User: How can a nanobody grip a mostly β-strand surface where methionines and isoleucines lie among threonines and charged side chains? The target is an outer membrane lipoprotein-sorting protein from Runella.

Target: MSIPVSYWKLFVAFFVVNQLIAQNVRKVSATMTMRTAHKGKTINTRAELCYATSGRMVTLFPKPAELYVFNNSNGEIKVFDPTKNTVLQQQNATYSTETTQFFYFLHNRKADLGLSSMGFSLSQTKFEDGLMISTWKSPTPMAKSIKRVELVHKGQNPIFMKYIDPSERTIKKVYYYEYTKLGSVDFPQTITQIDYVTAKDSIITKTAYGALKINEQVTSTLLDFVIPANAKILK

Starting nanobody: DVQLQESGGGLVQAGGSLRLSCAASGSVLIFQFMGWWRQAPGKEREFVARISRDGDTDLADSVKGRFTISIDSAENTLALQMNRLKPEDTAVYYCFAFFFLLYWGQGTQVTVSS

Co-folded model of the target and the binder:
């Protein structure tokens, strides 16, 4: 009887295909809003972005005038101003897509959020009230500014980071929250950071990612955008 | 990392003027805002001025009317024009820039003699 054998083979094939699709995020599109409070004033930034897990990111800042920012995993950045038809191109490790939240969460880097690749070394791990608290010692070149980082996980998800200077002052806090599923991974839709410039002067930023879509759900054409060949290269 | 390099500091008599510049190794267009900070000997760091990407500015009360902040996107620089300088303006002046990270420079000394 071919029906019993055919049914079993179809069931297995369907099961395998579904697992592969769920595990393979190839691209992500999102809206980003970044609200920063400093010295009694709120500064708002909005962007549309598309990230390819192969290492490319294109970000569109629509206001005050359109600006396209292109990043890759090698630290190349291009900033294109379509109104002036100009492009600025630079190389810096800070601009690598491997320093982004999308990279950390989509490439299973949640354990350290890139601290080890920045030269920090794990010096202590402890468990307290159901949380894992890890302490990361700064590399020697950074030691004048940052002595250590404390990173807190709930389960596998980072929820808090704190940067501490050589004088034992907190200089930065980062909170990760409003986790959602992005494919098979937990992704924090909202990140609040506090940069302490002095005890009385801090910068508070809330970054929110919305309209998250993956793979075939991505309708954005940002990754296909091509800078005109006649764009003027800025020095 | 992104580098910020200040220039234009020096010694000036009270009532005089100086123009500070800050060159960035990254594009000034991507920073949400840039600005200037100062620290006098024995004092905490003090906010001086900030300019956002859309050109909106904010200055500390102590420098309003005397200092002007601007960005030259073509030269990829931030500037602080300081007029009618007072001895109280004596400090090391630091450039800063912000986009997800706070970057700042090594500082430039401004000394105002009476």
């Amino acid at each position: 009887m071919s029906i019993p054998v055919s049914y079993w083979k179809l069931f297995v094939a369907f099961f395998v295909v579904n697992q592969l699709i769920a595990q393979n995020v190839r691209k992500v599109s999102a809206t980003m809003t970044m609200r920063t409070a400093h010295k009694g004033k709120t500064i708002n930034t909005r962007a549309e972005l598309c990230y390819a897990t192969s290492g490319r990111m294109v970000t569109l800042f629509p206001k005050p005038a359109e600006l396209y920012v292109f990043n890759n995993s090698n630290g190349e950045i291009k900033v294109f101003d379509p109104t002036k038809n100009t492009v600025l191109q630079q190389q810096n490790a800070t601009y690598s897509t491997e320093t982004t939240q999308f990279f950390y969460f989509l490439h299973n880097r949640k354990a350290d959020l890139g601290l080890s690749s920045m030269g920090f070394s794990l010096s202590q791990t402890k468990f307290e009230d159901g949380l894992m608290i890890s302490t990361w010692k700064s590399p020697t070149p950074m030691a004048k500014s940052i002595k250590r980082v404390e990173l807190v996980h709930k389960g596998q998800n980072p929820i808090f980071m704190k940067y501490i200077d050589p004088s034992e002052r907190t200089i930065k806090k980062v909170y990760y929250y409003e986790y959602t599923k992005l494919g098979s991974v937990d992704f924090p839709q909202t990140i609040t950071q506090i940069d302490y410039v002095t005890a009385k002067d801090s910068i508070i930023t809330k970054t929110a990612y919305g309209a998250l879509k993956i793979n075939e759900q991505v309708t954005s054409t940002l990754l296909d955008f091509v800078i005109p060949a006649n764009a003027k290269i800025l020095k | 990392d992104v580098q910020l390099q200040e220039s234009g500091g020096g010694l000036v008599q009270a009532g005089g003027s100086l123009r500070l510049s800050c060159a960035a190794s990254g594009s000034v267009l991507i920073f949400q805002f840039m600005g200037w900070w100062r620290q006098a000997p024995g004092k905490e760091r003090e906010f001086v001025a900030r300019i956002s990407r859309d050109g909106d500015t904010d200055l500390a009360d102590s420098v309003k009317g005397r200092f002007t902040i601007s960005i030259d996107s073509a030269e990829n620089t931030l500037a602080l024009q300081m007029n009618r300088l007072k001895p109280e303006d004596t400090a090391v002046y630091y450039c800063f820039a912000f986009f997800f990270l706070l970057y700042w420079g090594q500082g430039t000394q401004v000394t105002v003699s009476s």

Expert: It has to cover the greasy patches while giving nearby polar groups partners. All structures and outcomes here are model predictions, and real binding may differ. Numbering runs sequentially along each chain, not by an antibody scheme.

User: In the binder's CDR1, Q32 hydrogen-bonds to the target's T36, T45 and the backbone of M34 and I43. What does Q32→H do?

Expert: It scores far below the start, and the model cannot place the binder reliably. A rigid ring probably cannot reproduce the flexible amide's hydrogen bonds.

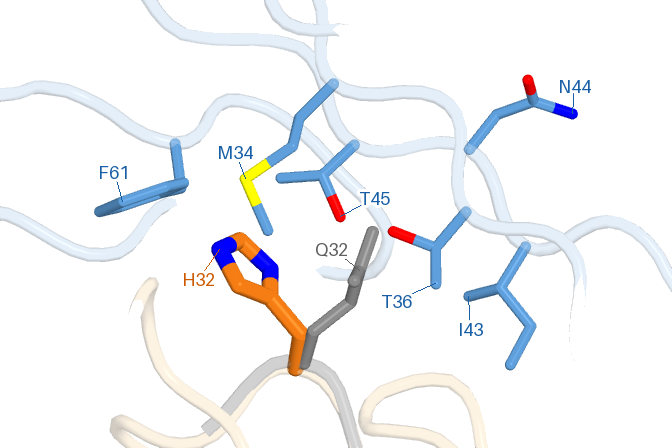
Q32→H overlaid on the earlier pose near M34, T36, I43 and T45, with the old side chain gray, the new orange and target residues blue. Each close-up shows one of several predicted models, with close polar atoms joined by dashes; the text goes by what most predictions agree on, which may be fewer bonds.

User: CDR3's F99 rests against the target's M34 and F61. What about F99→Y?

Expert: Binding becomes far less likely, by the model, and no dependable pose emerges. This greasy patch may offer the hydroxyl no partner.

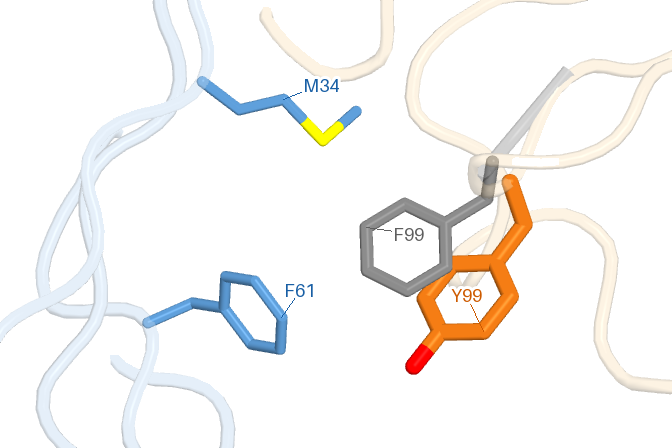
F99→Y overlaid on the earlier pose beside M34 and F61.

User: And F33→Y, in CDR1, where the ring meets the target's T36, I43 and I203?

Expert: It scores about level with the start, which stays in place. The pose shifts, and Y33 keeps only I43. The hydroxyl seems tolerated without adding anything.

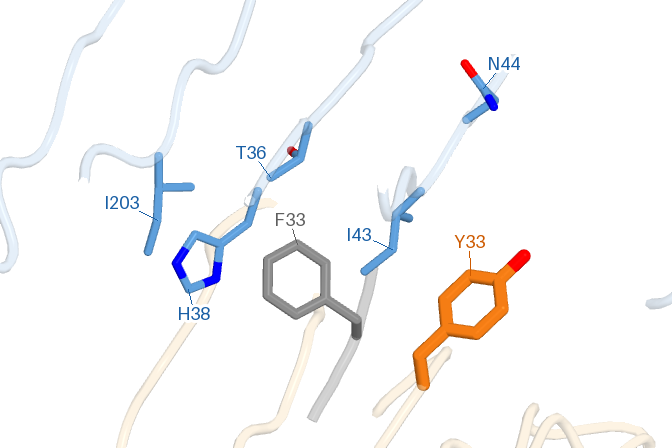
F33→Y near T36, I43 and I203.

User: Suppose Q32→W replaces the amide that bonds to the target's threonines and backbone?

Expert: The design falls far below the start, with no trustworthy pose. Like histidine, the bulky indole probably cannot make those bonds.

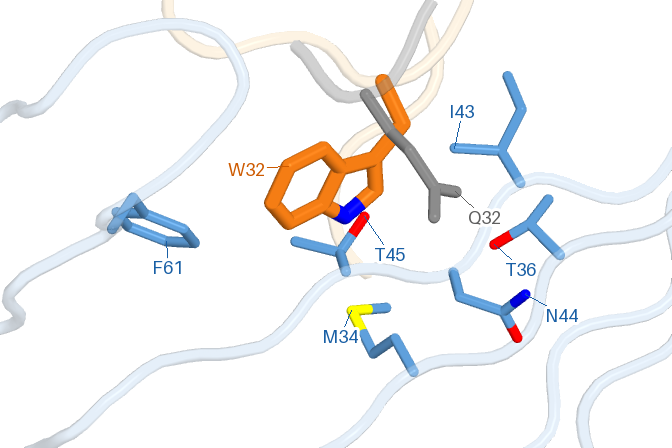
Q32→W near M34, T36, I43 and T45.

User: S52, in CDR2, touches the target's I43. How does S52→R fare?

Expert: By the model, it is much less likely to bind, and its placement is uncertain. Arginine may be too long here, or repelled by the target's nearby K41.

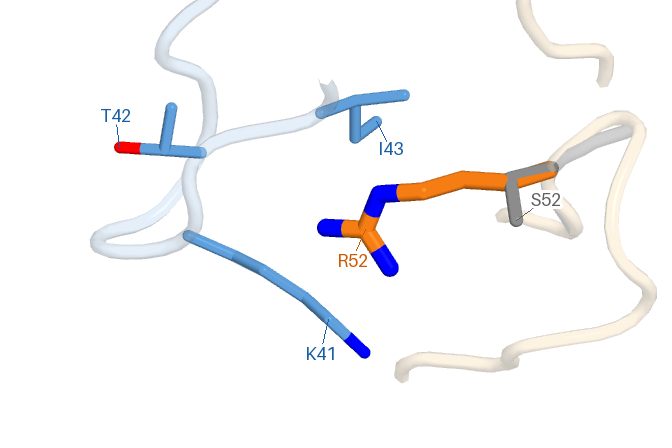
S52→R overlaid on the earlier pose beside K41, T42 and I43.

User: CDR3's F100 nestles against the target's M32, M34 and T207, and its backbone bonds to Q193. What about F100→H?

Expert: That scores far below the start and yields no convincing complex. A smaller, polar ring is presumably a poor partner for methionines.

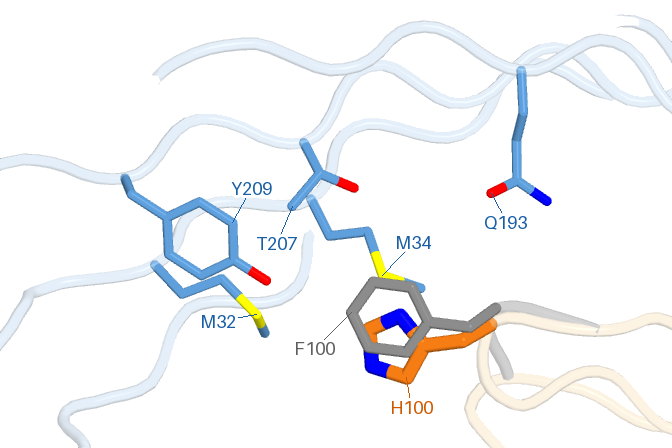
F100→H overlaid on the earlier pose near M32, M34, Q193 and T207.

User: Y103, also in CDR3, leans on the target's helical T94. What follows from Y103→F?

Expert: It scores above the start and becomes the best design so far. F103 still meets T94, while the binder's D1 gains a backbone hydrogen bond to T94 and its S27 leaves the target's L88. The ring apparently suffices, and dropping the hydroxyl may make burial easier.

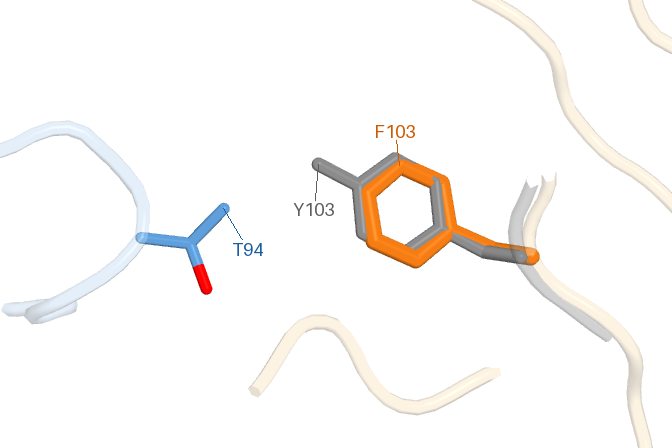
Y103→F beside T94.

User: In that design, CDR2's D58 forms a salt bridge with the target's K41. What does D58→A do?

Expert: The model rates it less likely to bind than the best design so far. A58 makes no lasting contact. The binder's D56 pairs with K41 instead, but seems not to compensate fully.

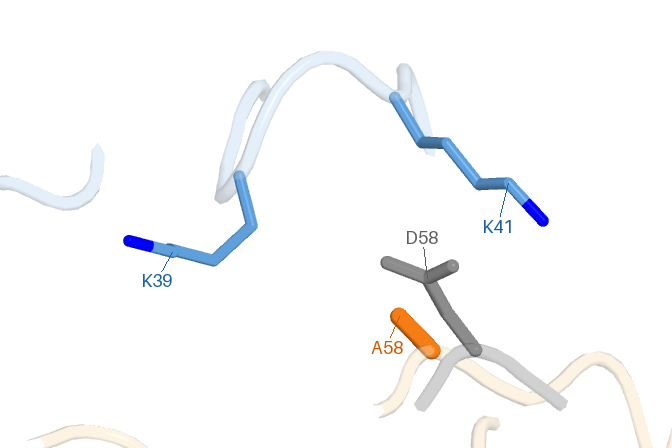
D58→A near K39 and K41.

User: CDR1's S27 sits against the target's V79. And S27→G?

Expert: This design is more likely to bind, by the model, so the mutation joins Y103→F in the best design so far. G27 only grazes the target's L88, but the binder's S25 gains a backbone hydrogen bond to Y95 and changes how it bonds to Q90. Glycine may let the loop settle more comfortably.

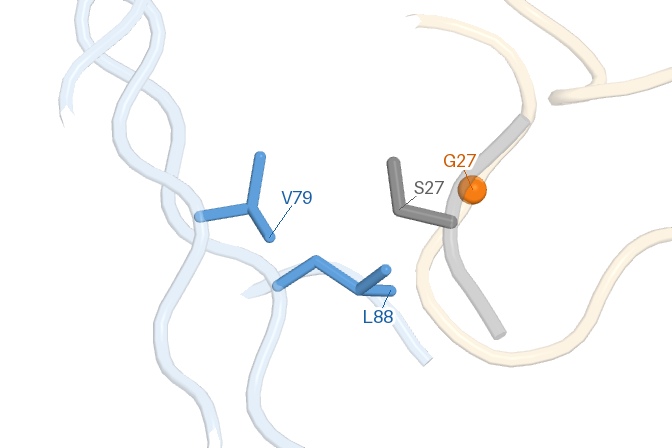
S27→G near V79 and L88.

User: Binder Q32 now bonds to the target's T36, T45 and M34 backbone. What about Q32→R?

Expert: It scores below the best design so far. R32 keeps those bonds and adds one to the I43 backbone, but the binder's F99 loses the target's M32, and F100 its backbone bond to K172. Flexible arginine seems to fit where rings do not, though its length may disturb CDR3.

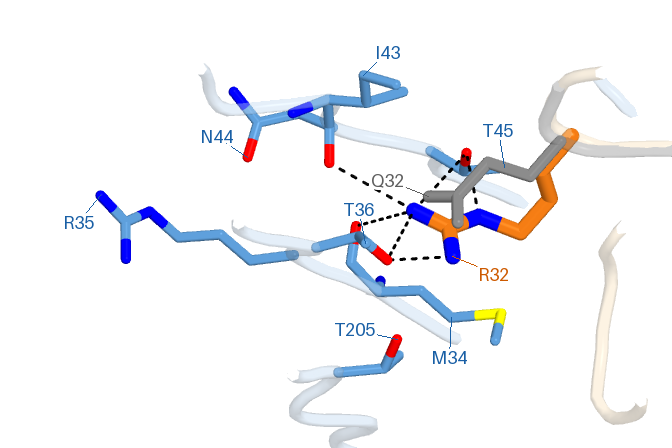
Q32→R among M34, T36, I43 and T45.

User: R53, in CDR2, lies on the target's F61 and bonds to the backbone of A65. What happens with R53→E?

Expert: Predicted binding becomes far less likely. E53 touches I43 instead, and the binder's Q32 loses its bond to the M34 backbone. Glutamate cannot donate a hydrogen bond as arginine does, and probably suits the aromatic neighbor less.

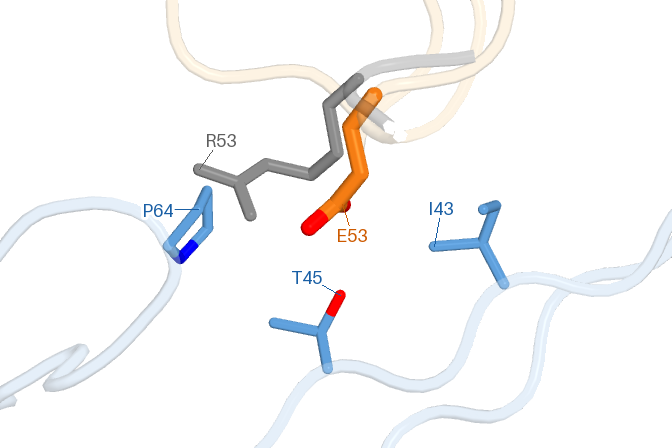
R53→E near I43, T45 and P64, with the old binder overlaid on the new pose.

User: Binder F99 now covers the target's M32, M34 and F61. How about F99→N?

Expert: It lands far below the best design so far, without a credible pose. Together with the tyrosine result, this suggests the patch wants a wholly nonpolar ring.

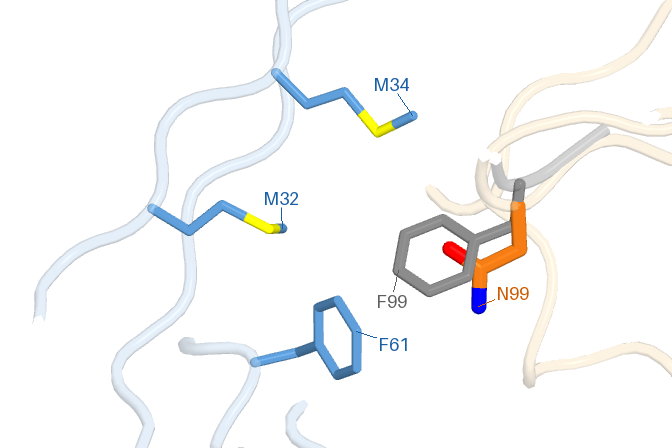
F99→N overlaid on the earlier pose near M32, M34 and F61.

User: What if F33→V replaces the ring spanning the target's T36, I43 and I203?

Expert: The design is much less likely to bind, by the model. V33 reaches only I43, and the binder's F98 loses I203 too. Tyrosine also keeps only I43 yet is tolerated, so aromatic bulk may matter more than those particular contacts.

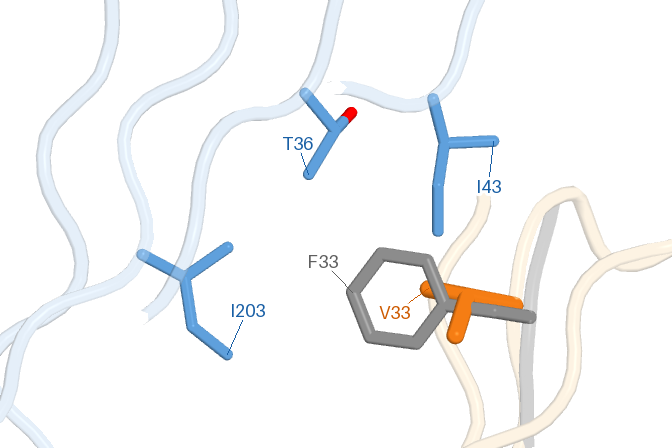
F33→V near T36, I43 and I203.

User: CDR2's D54 touches the target's loop residue P64. What does D54→Y give?

Expert: It scores below the best design so far. Y54 meets both K63 and P64, but the binder's S25 and G26 lose their bonds to Q90. The larger side chain may tilt the binder, though the contacts leave the cause unclear.

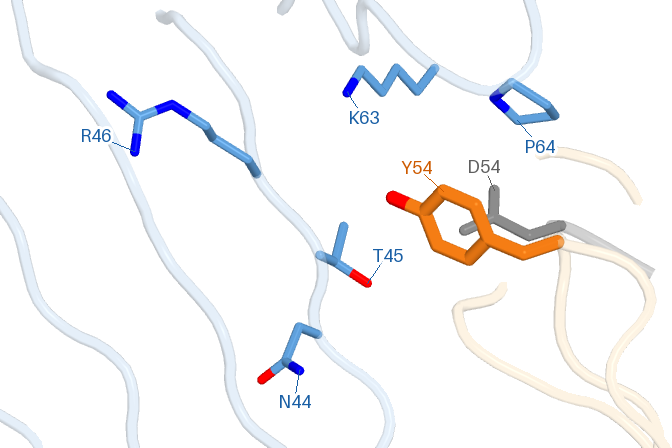
D54→Y near K63 and P64.

User: L102, in CDR3, contacts the target's I203. And L102→N?

Expert: By the model, it is more likely to bind, and it takes over as the best design so far. N102 hydrogen-bonds to the target's D195. In the framework, W37 gains the target's H38 and a bond to D201, and E44 reaches T198, although the bonds to Q90 go. An amide probably suits this acidic neighbor better than leucine does.

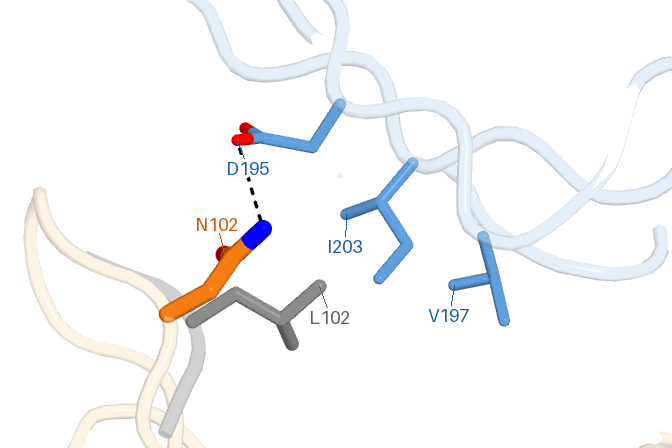
L102→N near D195, V197 and I203.

User: Binder F33 now sits on the target's I43 and I203. What about F33→E?

Expert: That scores far below the best design so far, and no reliable pose is found. Glutamate removes the ring and likely puts an unpaired charge between isoleucines.

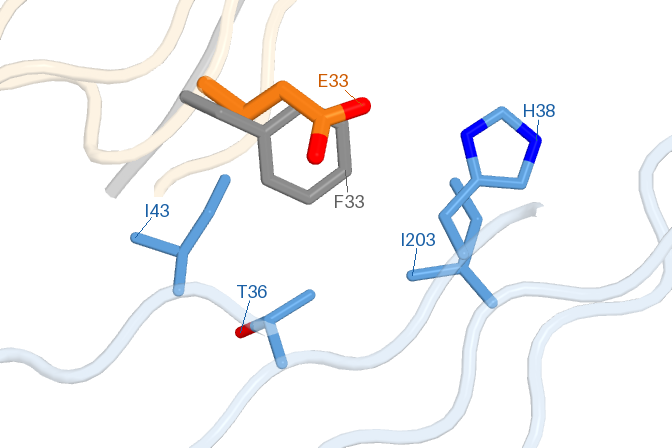
F33→E near T36, H38, I43 and I203.

User: CDR1's G26 just brushes the target's V79, L88, Q90 and Y95. What does G26→S change?

Expert: It scores about the same, so G26 stays. S26 touches and hydrogen-bonds to Y95, and the binder's L29 reaches the target's L67. These gains may be offset by lost glycine flexibility.

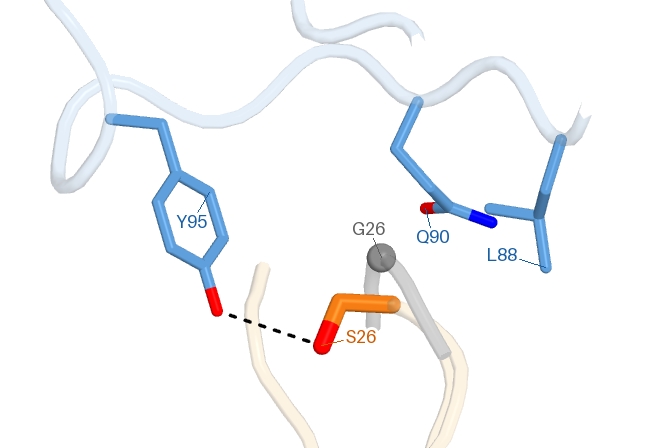
G26→S near L88, Q90 and Y95.

User: Which design is best overall?

Expert: The one carrying S27→G + L102→N + Y103→F. It scores far above the start, and the model is confident in its interface.

Final nanobody: DVQLQESGGGLVQAGGSLRLSCAASGGVLIFQFMGWWRQAPGKEREFVARISRDGDTDLADSVKGRFTISIDSAENTLALQMNRLKPEDTAVYYCFAFFFLNFWGQGTQVTVSS

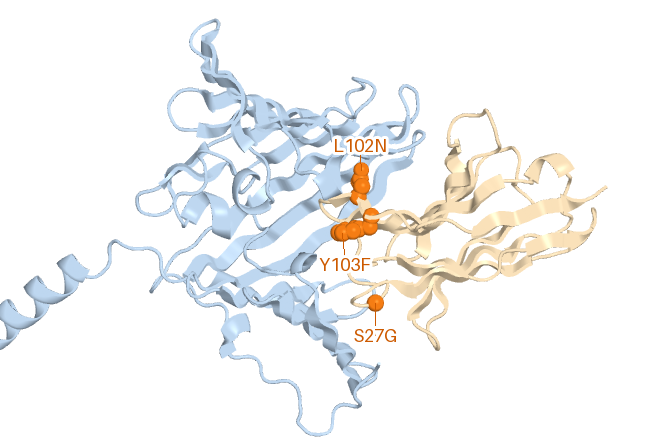
The whole final complex, with the target pale blue, the binder pale orange and the mutated side chains as orange spheres.

User: So what does this target want from a binder?

Expert: The predictions favor an aromatic core: phenylalanine at binder positions 99 and 100 over the target's M32 and M34, and phenylalanine or tyrosine at 33 beside I43. Around it they favor matched polar partners: binder Q32 for T36, T45 and the strand backbone, R53 for F61 and the adjoining loop backbone, D58 for K41, and N102 for D195. At the edges, they prefer glycine at 27 and phenylalanine at 103.

They argue against polar side chains at 99 and 100, a small or charged one at 33, and rings or arginine at 32. They also disfavor arginine at 52, tyrosine at 54, reversing the charge at 53 and removing it at 58. An added contact alone is no guarantee of stronger predicted binding.